A phenylalanine sits at the start of a helix, with charged residues on either side and more phenylalanines nearby. It marks our site on the target, a transcription regulator AsnC/Lrp ligand binding domain-containing protein from Candidatus Hadarchaeia. The binder is an antibody Fv.

Target sequence: MPVAFVLIDADVGKIREILSQLRRTEGVVEAYTVAGPHDIVAKLQADRFEKVAEAVTKKIQLVDGVKNTLTLFAFE

Starting antibody: VH: EVQLVQSGAEVKKPGASVKVSCKASGYTFTDYFIHWVRQAPGQGLEWIGGISTGQGIPVYRRKFQGRVTMTADTSTSTVYMELSSLRSEDTAVYYCARSDADIDLDVWGQGTLVTVSS VL: DVQVTQSPSSLSASVGDRVTITCRSSQSVRSSSGTNYLSWYLHKPGKAPQLLIYEASNRASGVPDRFSGSGSGTDFTLTISSLQPEDFATYYCMQSLGYSATFGQGTKVEIK

Co-folded model of the target and the binder:
């Protein structure tokens, strides 16, 4: 089953709201606030590669307060 | 209105590389994947790989790993497939085709003949 | 890698015949949500392939009613209820669950 990890940069004061929205988003199986150069990491999982990629572009990137995303597709 | 238009036929010598382009129009380029499929003379269709145009990240069939590179240029809505270390067995018609989360390969390019001969 | 095998490799038929083509995948193409990621294509010499069926049983836009797909898991069938002159072509199934895709070897449908 295809998996991706999405590193998310958030607008100031939006981290908690983004995290809440992500946890209600289909395909997002885990989400955490993190320390380091990014604010949130989300784990995505879906039936095929196209569905994982769609969740990034049509769901995560559209969440209010998301500034940038970096997607790491997990192969094997 | 939705179209994939490929670059013209290529003739190459063994050991060279070829780069085929696939220009998309009539839809939101970053919402779809572009796959590459080839057919050698007398053979069936063979999937080579695909690229997420929204993320710029390719997946290749294992057989082609190390010889194929797929890239996407969102500013021109164009995908490129480069195949290196060409052999006579790589002589084929190469197609690009798009998919989304639900529908497989619904629109195809016209095909690009690549001939590898000494 | 997932292997996909079609049967028969070729067949001869007359206009009006009912034609069935089978496709077997070495691994299930049915997702945990119940979707079967199996598609069917028609390919004529000198033309690009054409999508007929996606998700095992859904006809693509503009595809005539005489084409139908069925099956689940590992075993799938394309049926042409009444063969027309334009249907003489090579037919391919393709699995697309996960990260990759695999075509069957093809079934050539020829005029008898």
């Amino acid at each position: 089953m295809p998996v991706a990890f999405v590193l998310i940069d958030a607008d100031v004061g939006k981290i908690r709201e983004i995290l809440s929205q992500l946890r209600r988003t289909e395909g997002v199986v885990e989400a955490y606030t993190v320390a380091g150069p990014h604010d949130i990491v989300a784990k995505l999982q879906a039936d095929r590669f196209e569905k994982v990629a769609e969740a990034v572009t049509k769901k995560i990137q559209l969440v209010d307060g998301v500034k940038n995303t970096l997607t790491l597709f997990a192969f094997e | 209105e939705v179209q994939l238009v490929q670059s013209g036929a290529e003739v190459k010598k063994p050991g060279a590389s070829v780069k085929v382009s696939c220009k998309a129009s009539g839809y939101t380029f970053t919402d779809y994947f572009i796959h590459w499929v080839r057919q050698a003379p007398g053979q069936g269709l063979e999937w080579i790989g695909g690229i997420s145009t929204g993320q710029g990240i390719p997946v290749y069939r294992r057989k082609f790993q190390g010889r194929v590179t797929m890239t996407a240029d969102t500013s021109t809505s164009t995908v490129y497939m480069e195949l290196s270390s060409l052999r006579s067995e790589d002589t084929a018609v190469y197609y690009c085709a798009r998919s989304d989360a639900d529908i497989d390969l619904d629109v195809w390019g016209q095909g690009t003949l690549v001939t590898v001969s000494s | 890698d997932v292997q996909v095998t079609q049967s028969p490799s070729s067949l001869s038929a007359s206009v009006g015949d009912r034609v069935t083509i089978t496709c077997r995948s070495s691994q299930s193409v049915r997702s945990s949500s119940g979707t079967n990621y199996l598609s069917w294509y028609l390919h004529k010499p000198g033309k690009a392939p054409q999508l007929l069926i996606y998700e095992a049983s859904n006809r693509a836009s503009g595809v005539p009613d005489r084409f139908s797909g069925s099956g689940s898991g590992t075993d799938f069938t394309l049926t042409i209820s009444s063969l027309q002159p334009e249907d003489f072509a090579t037919y391919y199934c393709m699995q697309s669950l996960g990260y990759s895709a695999t075509f069957g070897q093809g079934t050539k449908v020829e005029i008898k």

All structures and binding effects here come from a computer model, and none has been measured. Antibody residues are labelled HC (heavy chain) or LC (light chain), unlabelled residues belong to the target, and numbering runs sequentially along each chain. Each candidate is made from the best design so far, the parent, and its mutations are kept only if it beats that parent.

The first candidate combines HC P58I and HC D100N. The proline only grazes F75, while the aspartate has a backbone hydrogen bond with R48. The predicted verdict is a probably neutral change, so the parent stays. The isoleucine remains peripheral, the asparagine merely brushes R48 and E50, and HC D102 loses its salt bridge to K51. A new salt bridge from HC D31 to K58 may compensate.

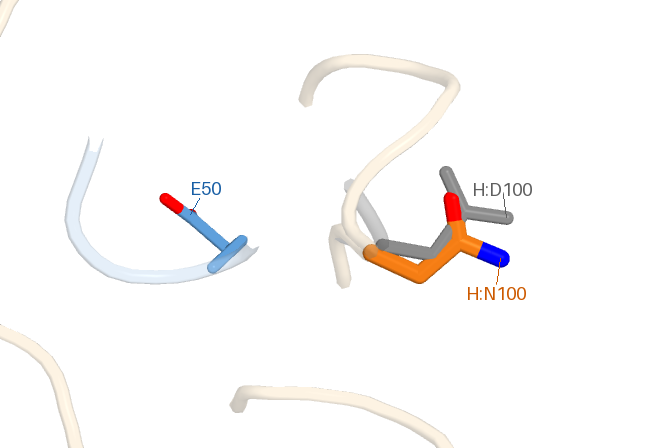
HC D100N beside target E50, with the old side chain in gray, the new one in orange and the target in blue. Each close-up shows one of several predicted models, with close polar atoms joined by dashes; the text goes by what most predictions agree on, which may be fewer bonds.

Next come HC S99G with LC S32T, LC Y37F and LC S96V. HC S99 hydrogen-bonds to E50, LC Y37 to D47 and LC S96 to R48, while LC S32 lies at the fringe. With these mutations, the antibody is predicted to grip the target far less well. The model finds no reliable pose, plausibly because hydroxyls serving the charged patch have been stripped away together.

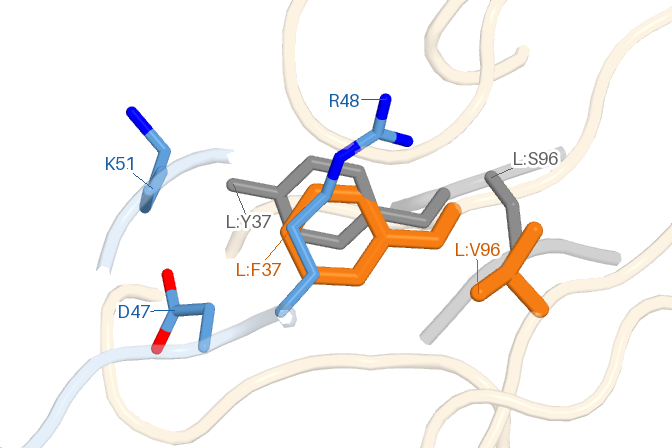
LC Y37F and LC S96V, laid onto the parent's pose, near target D47, R48 and K51.

HC Q55I and LC G98W replace a glutamine resting against F73 and a glycine whose backbone pairs with that of D47 and F49. With the parent as the baseline, they lower predicted affinity. The pose becomes uncertain. Tryptophan may crowd the close approach of the backbones, though either mutation could be responsible.

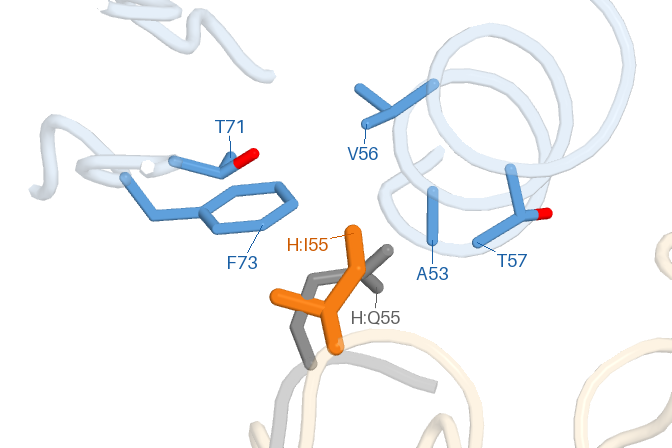
HC Q55I among target A53, V56, T57, T71 and F73.

Another candidate carries HC Q55M, HC I57W, HC D104W and LC Y99M. The first two positions touch F73, and HC D104 forms a salt bridge with R48. LC Y99 lies against P2, F49 and F75 and hydrogen-bonds to the backbone of V3 and A74. In this antibody, the set sharply reduces modelled binding. No dependable pose emerges, and losing both the salt bridge and the tyrosine is a likely cause.

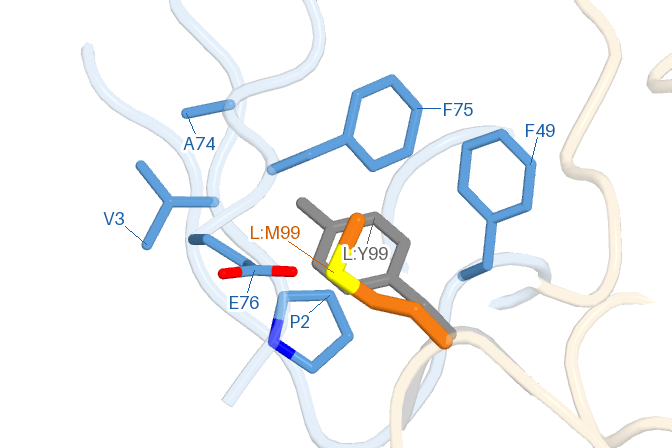
LC Y99M, laid onto the parent's pose, near target P2, V3, F49, A74 and F75.

LC Y37W and LC Y99L exchange two tyrosines, one against D47, R48 and K51, the other against P2, F49 and F75. This variant's computed binding falls far below the parent's. It cannot be placed confidently, perhaps because neither replacement reproduces tyrosine's combination of a flat ring and a hydroxyl.

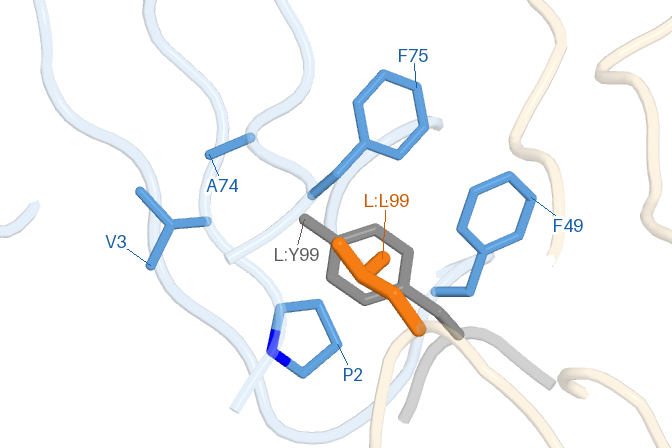
LC Y99L with target P2, V3, F49, A74 and F75.

HC F33R and HC I57F alter a ring covering F49, E50 and A53 and a branched side chain touching F73. My read of the prediction is probably a large loss in affinity. There is no trustworthy pose to inspect. Arginine could in principle pair with E50, but burying its charge beside F49 and A53 may cost more.

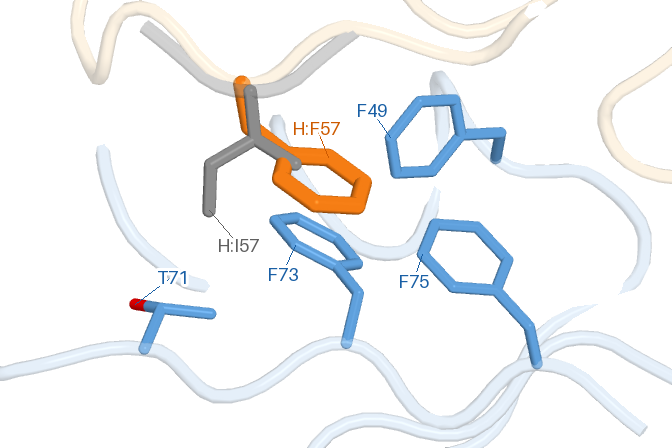
HC I57F, laid onto the parent's pose, near target F49, T71, F73 and F75.

Now consider HC H35K, HC S99A, HC D100G and LC T35N. The histidine and serine both hydrogen-bond to E50, the aspartate has its backbone bond with R48, and the threonine makes no lasting contact. The computed verdict is probably a better binder, and this becomes the parent. HC K35 forms a salt bridge with E50, despite sitting near the like charge of R48. HC G100 keeps the backbone bond, while HC A99 and LC N35 only skim the target. Giving E50 a charged partner plausibly outweighs the lost serine bond.

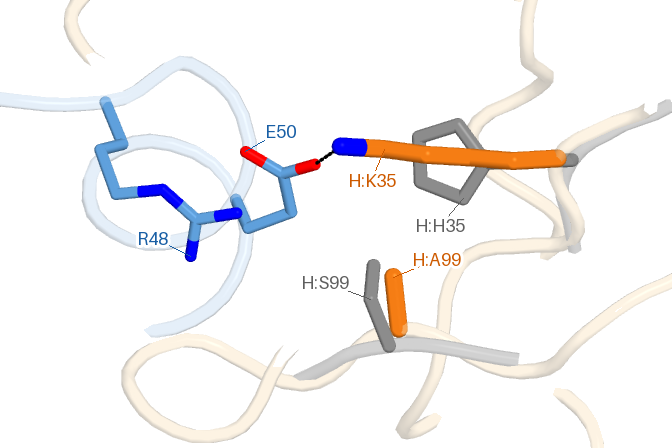
HC H35K and HC S99A beside target R48 and E50.

The following candidate brings HC F33L, HC D104Q, LC S32H and LC L97K. These change, respectively, the ring over F49, the salt bridge to R48, a fringe serine and a leucine against D47. With them, the antibody is expected to hold the target much more weakly. The pose is unresolved. Removing an acid and adding a lysine near R48 may upset the local charge balance.

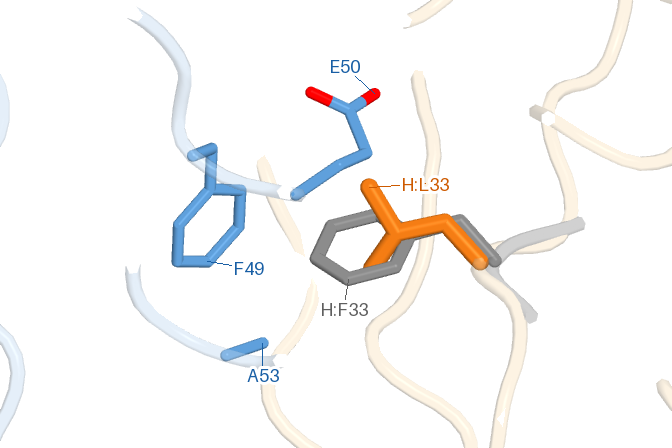
HC F33L, laid onto the parent's pose, near target F49, E50 and A53.

HC K35H and HC G100D restore the starting residues facing E50 and R48, while LC N35I changes a glancing contact with D47. Relative to the parent, they lower modelled affinity. The backbone bond with R48 survives, but the E50 salt bridge reverts to a hydrogen bond. That points to the lysine's value without isolating it, and suggests HC S99A, still present, does not explain the earlier gain alone.

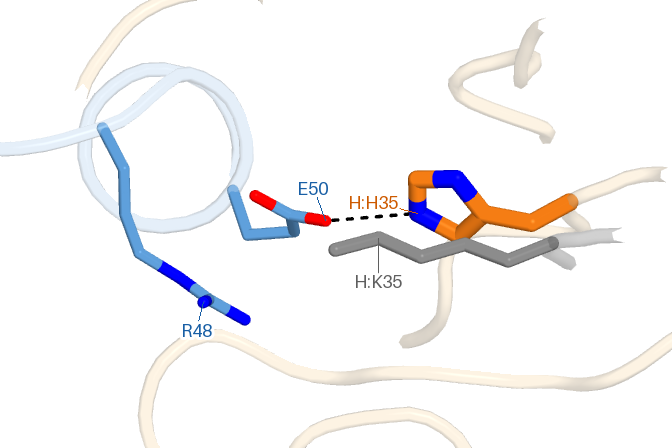
HC K35H beside target R48 and E50.

HC I57L and LC S33N change an isoleucine now touching F73 and F75 and a serine hydrogen-bonded to D47. Here the pair boosts predicted binding, and both carry forward. HC L57 lies against T71 and F73, and HC F33, HC S52 and HC V59 all gain contact with F73 as HC Q55 leaves it. Enclosing that ring more fully may outweigh the hydrogen bonds lost from LC positions 33, 96 and 98.

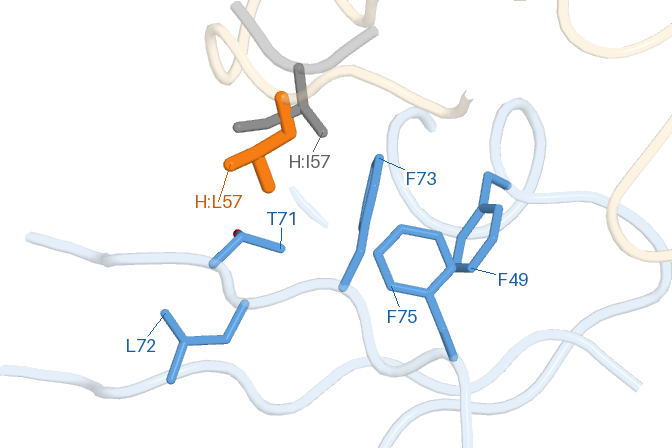
HC I57L among target F49, T71, F73 and F75.

HC D104Y and LC Y99I replace the acid paired with R48 and the tyrosine that now contacts M1, P2, F49 and F75. In the model, this variant binds far more poorly than the parent. It has no convincing pose. Tyrosine cannot supply the negative charge, and isoleucine probably cannot span the same hydrophobic surface.

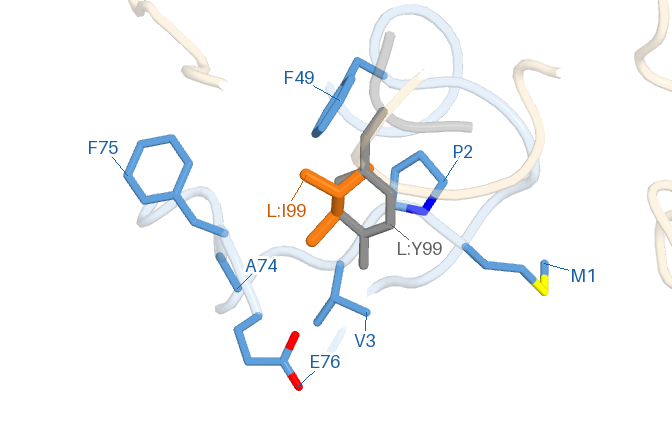
LC Y99I with target M1, P2, F49 and F75.

HC S52R changes a small residue against F73, and LC Y99L again changes the tyrosine beside F49 and F75. I read the prediction as a probable steep drop in affinity. The model cannot settle on a placement. Arginine seems ill suited to the greasy surroundings of F73, though every candidate so far lacking a ring at LC 99 has also fared badly.

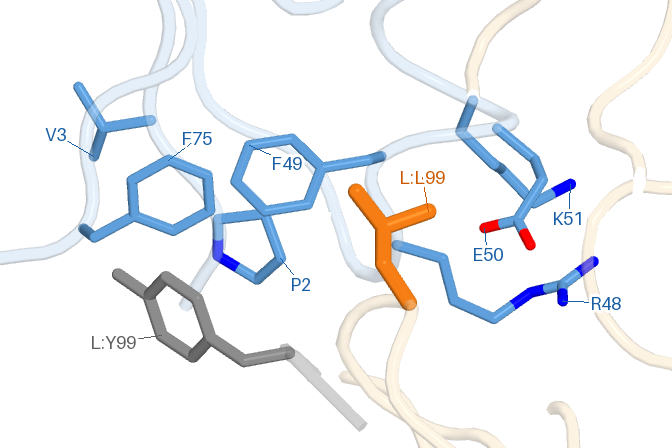
LC Y99L, laid onto the parent's pose, near target P2, V3, F49 and F75.

HC A101G removes a methyl group lying against K51 and E54, while LC Y99W enlarges the ring beside F49 and F75. The modelled verdict is probably a worse binder. Tryptophan contacts P2, F49, F73 and F75 but lacks tyrosine's hydrogen bond to the M1 backbone. Glycine gives up the alanine's packing, and LC Y37 loses its bond to D47. An aromatic ring may help preserve the pose, while any of these losses could explain the decline.

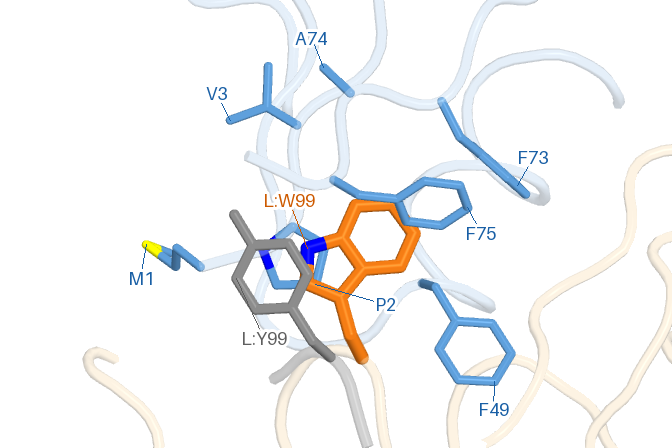
LC Y99W with target M1, P2, F49, F73 and F75.

HC F33L, HC S52F and HC G54F arrive together. The old phenylalanine covers F49, E50, A53 and F73, the serine touches F73, and the glycine has no steady partner. With this trio, the antibody is predicted to grip the target better, making it the new parent. HC F52 reaches F49, A53, V56, T57 and F73, while HC F54 lies along V56, T57 and Q61. HC L33 retains F49 and E50, and HC Q55 gains hydrogen bonds to T69 and the T71 backbone. Wider coverage of the helix is the likely benefit. HC F33L also appeared in a losing candidate, so its value may depend on its neighbours, perhaps by making room for HC F52.

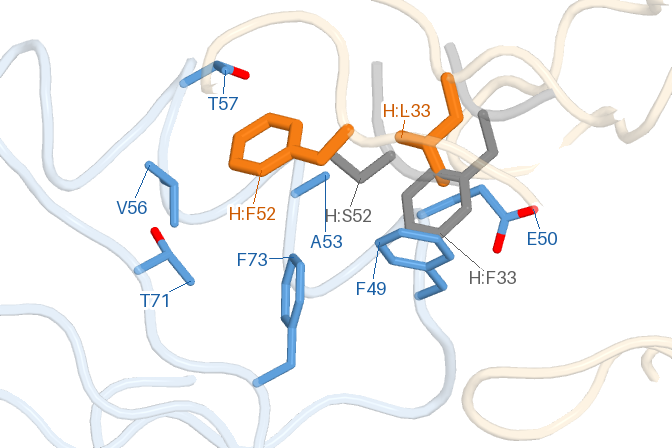
HC S52F and HC F33L against target F49, E50, A53, V56, T57 and F73.

HC F52L and HC A99H change that ring between the helix and F73 and the alanine against E50. Taking the parent as the baseline, they greatly lower computed affinity. Leucine keeps only A53 and F73. Histidine touches E50 and hydrogen-bonds to R48, but HC A101 loses its hold on R48 and K51. Thinner packing and a disturbed HC loop could both contribute.

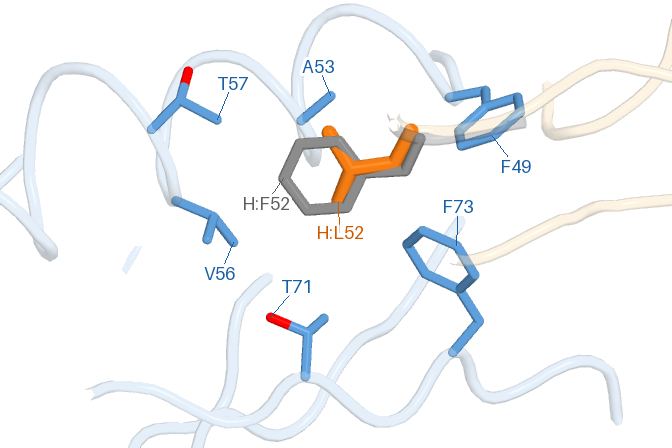
HC F52L among target F49, A53, V56, T57 and F73.

HC V59M and LC N33Y replace a valine nestled against F49, F73 and F75 and an asparagine grazing D47. In this antibody, they strongly reduce expected binding. Methionine loses F73, the new tyrosine picks up M1 and D47, and a salt bridge between HC D31 and K58 disappears. Compact valine may fit the aromatic cluster better, but these shifts do not fully explain so large a drop.

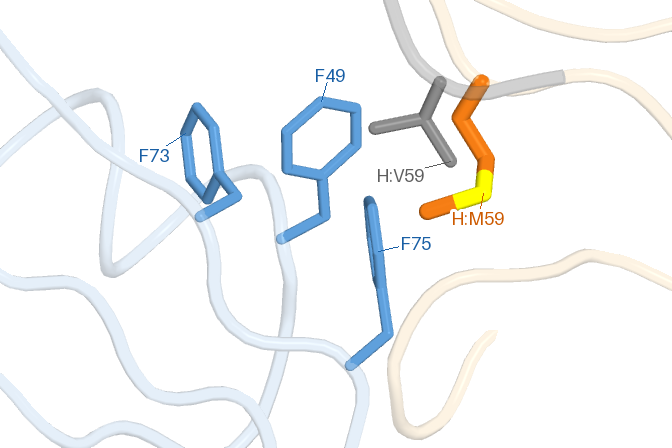
HC V59M beside target F49, F73 and F75.

HC V59E changes the same valine, and LC Y37W changes the tyrosine that hydrogen-bonds to D47 and leans on R48. This variant's predicted binding trails the parent's by a wide margin. Glutamate loses F73 and puts a charge against F49 and F75, while tryptophan contacts R48 and K51 but lets go of D47. Both look like poor chemical matches.

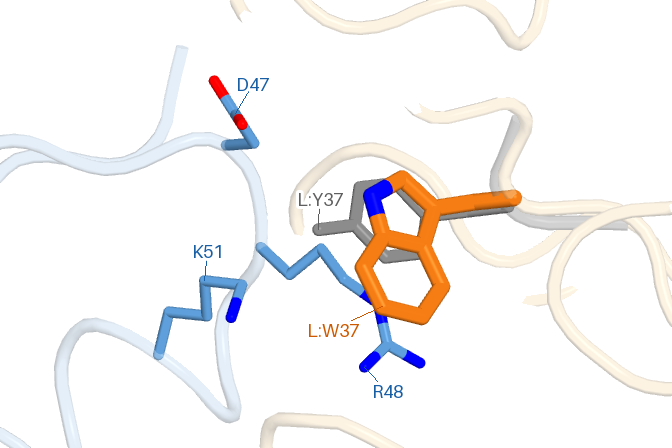
LC Y37W beside target D47, R48 and K51.

The best design overall is therefore the parent established by HC F33L, HC S52F and HC G54F. It also carries HC H35K, HC I57L, HC S99A, HC D100G, LC S33N and LC T35N. It is predicted to bind far better than the start, with a confidently modelled interface.

Final antibody: VH: EVQLVQSGAEVKKPGASVKVSCKASGYTFTDYLIKWVRQAPGQGLEWIGGIFTFQGLPVYRRKFQGRVTMTADTSTSTVYMELSSLRSEDTAVYYCARAGADIDLDVWGQGTLVTVSS VL: DVQVTQSPSSLSASVGDRVTITCRSSQSVRSSNGNNYLSWYLHKPGKAPQLLIYEASNRASGVPDRFSGSGSGTDFTLTISSLQPEDFATYYCMQSLGYSATFGQGTKVEIK

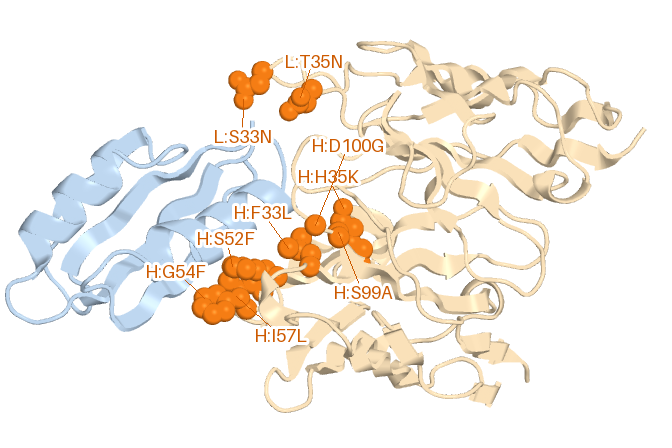
The final complex, with the target in pale blue, the antibody in pale orange and side chains that differ from the start as orange spheres.

So what does this target want? The predictions favor broad hydrophobic coverage of F49, F73 and the adjoining helix: phenylalanines at HC 52 and HC 54, supported by leucines at HC 33 and HC 57 and a compact valine at HC 59. They favor tyrosine at LC 99, where the ring meets P2, F49 and F75 and the hydroxyl can reach the target's backbone.

Around the charged patch, they favor complementary partners: HC K35 for E50, HC D104 for R48, HC D102 for K51 and HC D31 for K58. Hydroxyls at LC S31, LC Y37 and LC S96 serve D47 and R48, while small residues at LC 98, HC 99 and HC 101 appear to allow a close approach.

Because the mutations came in groups, the cautions are inferences too. The predictions argue against placing charges on the aromatic cluster, removing the acid that faces R48, crowding those small positions, or trading away the tyrosines at LC 37 and LC 99.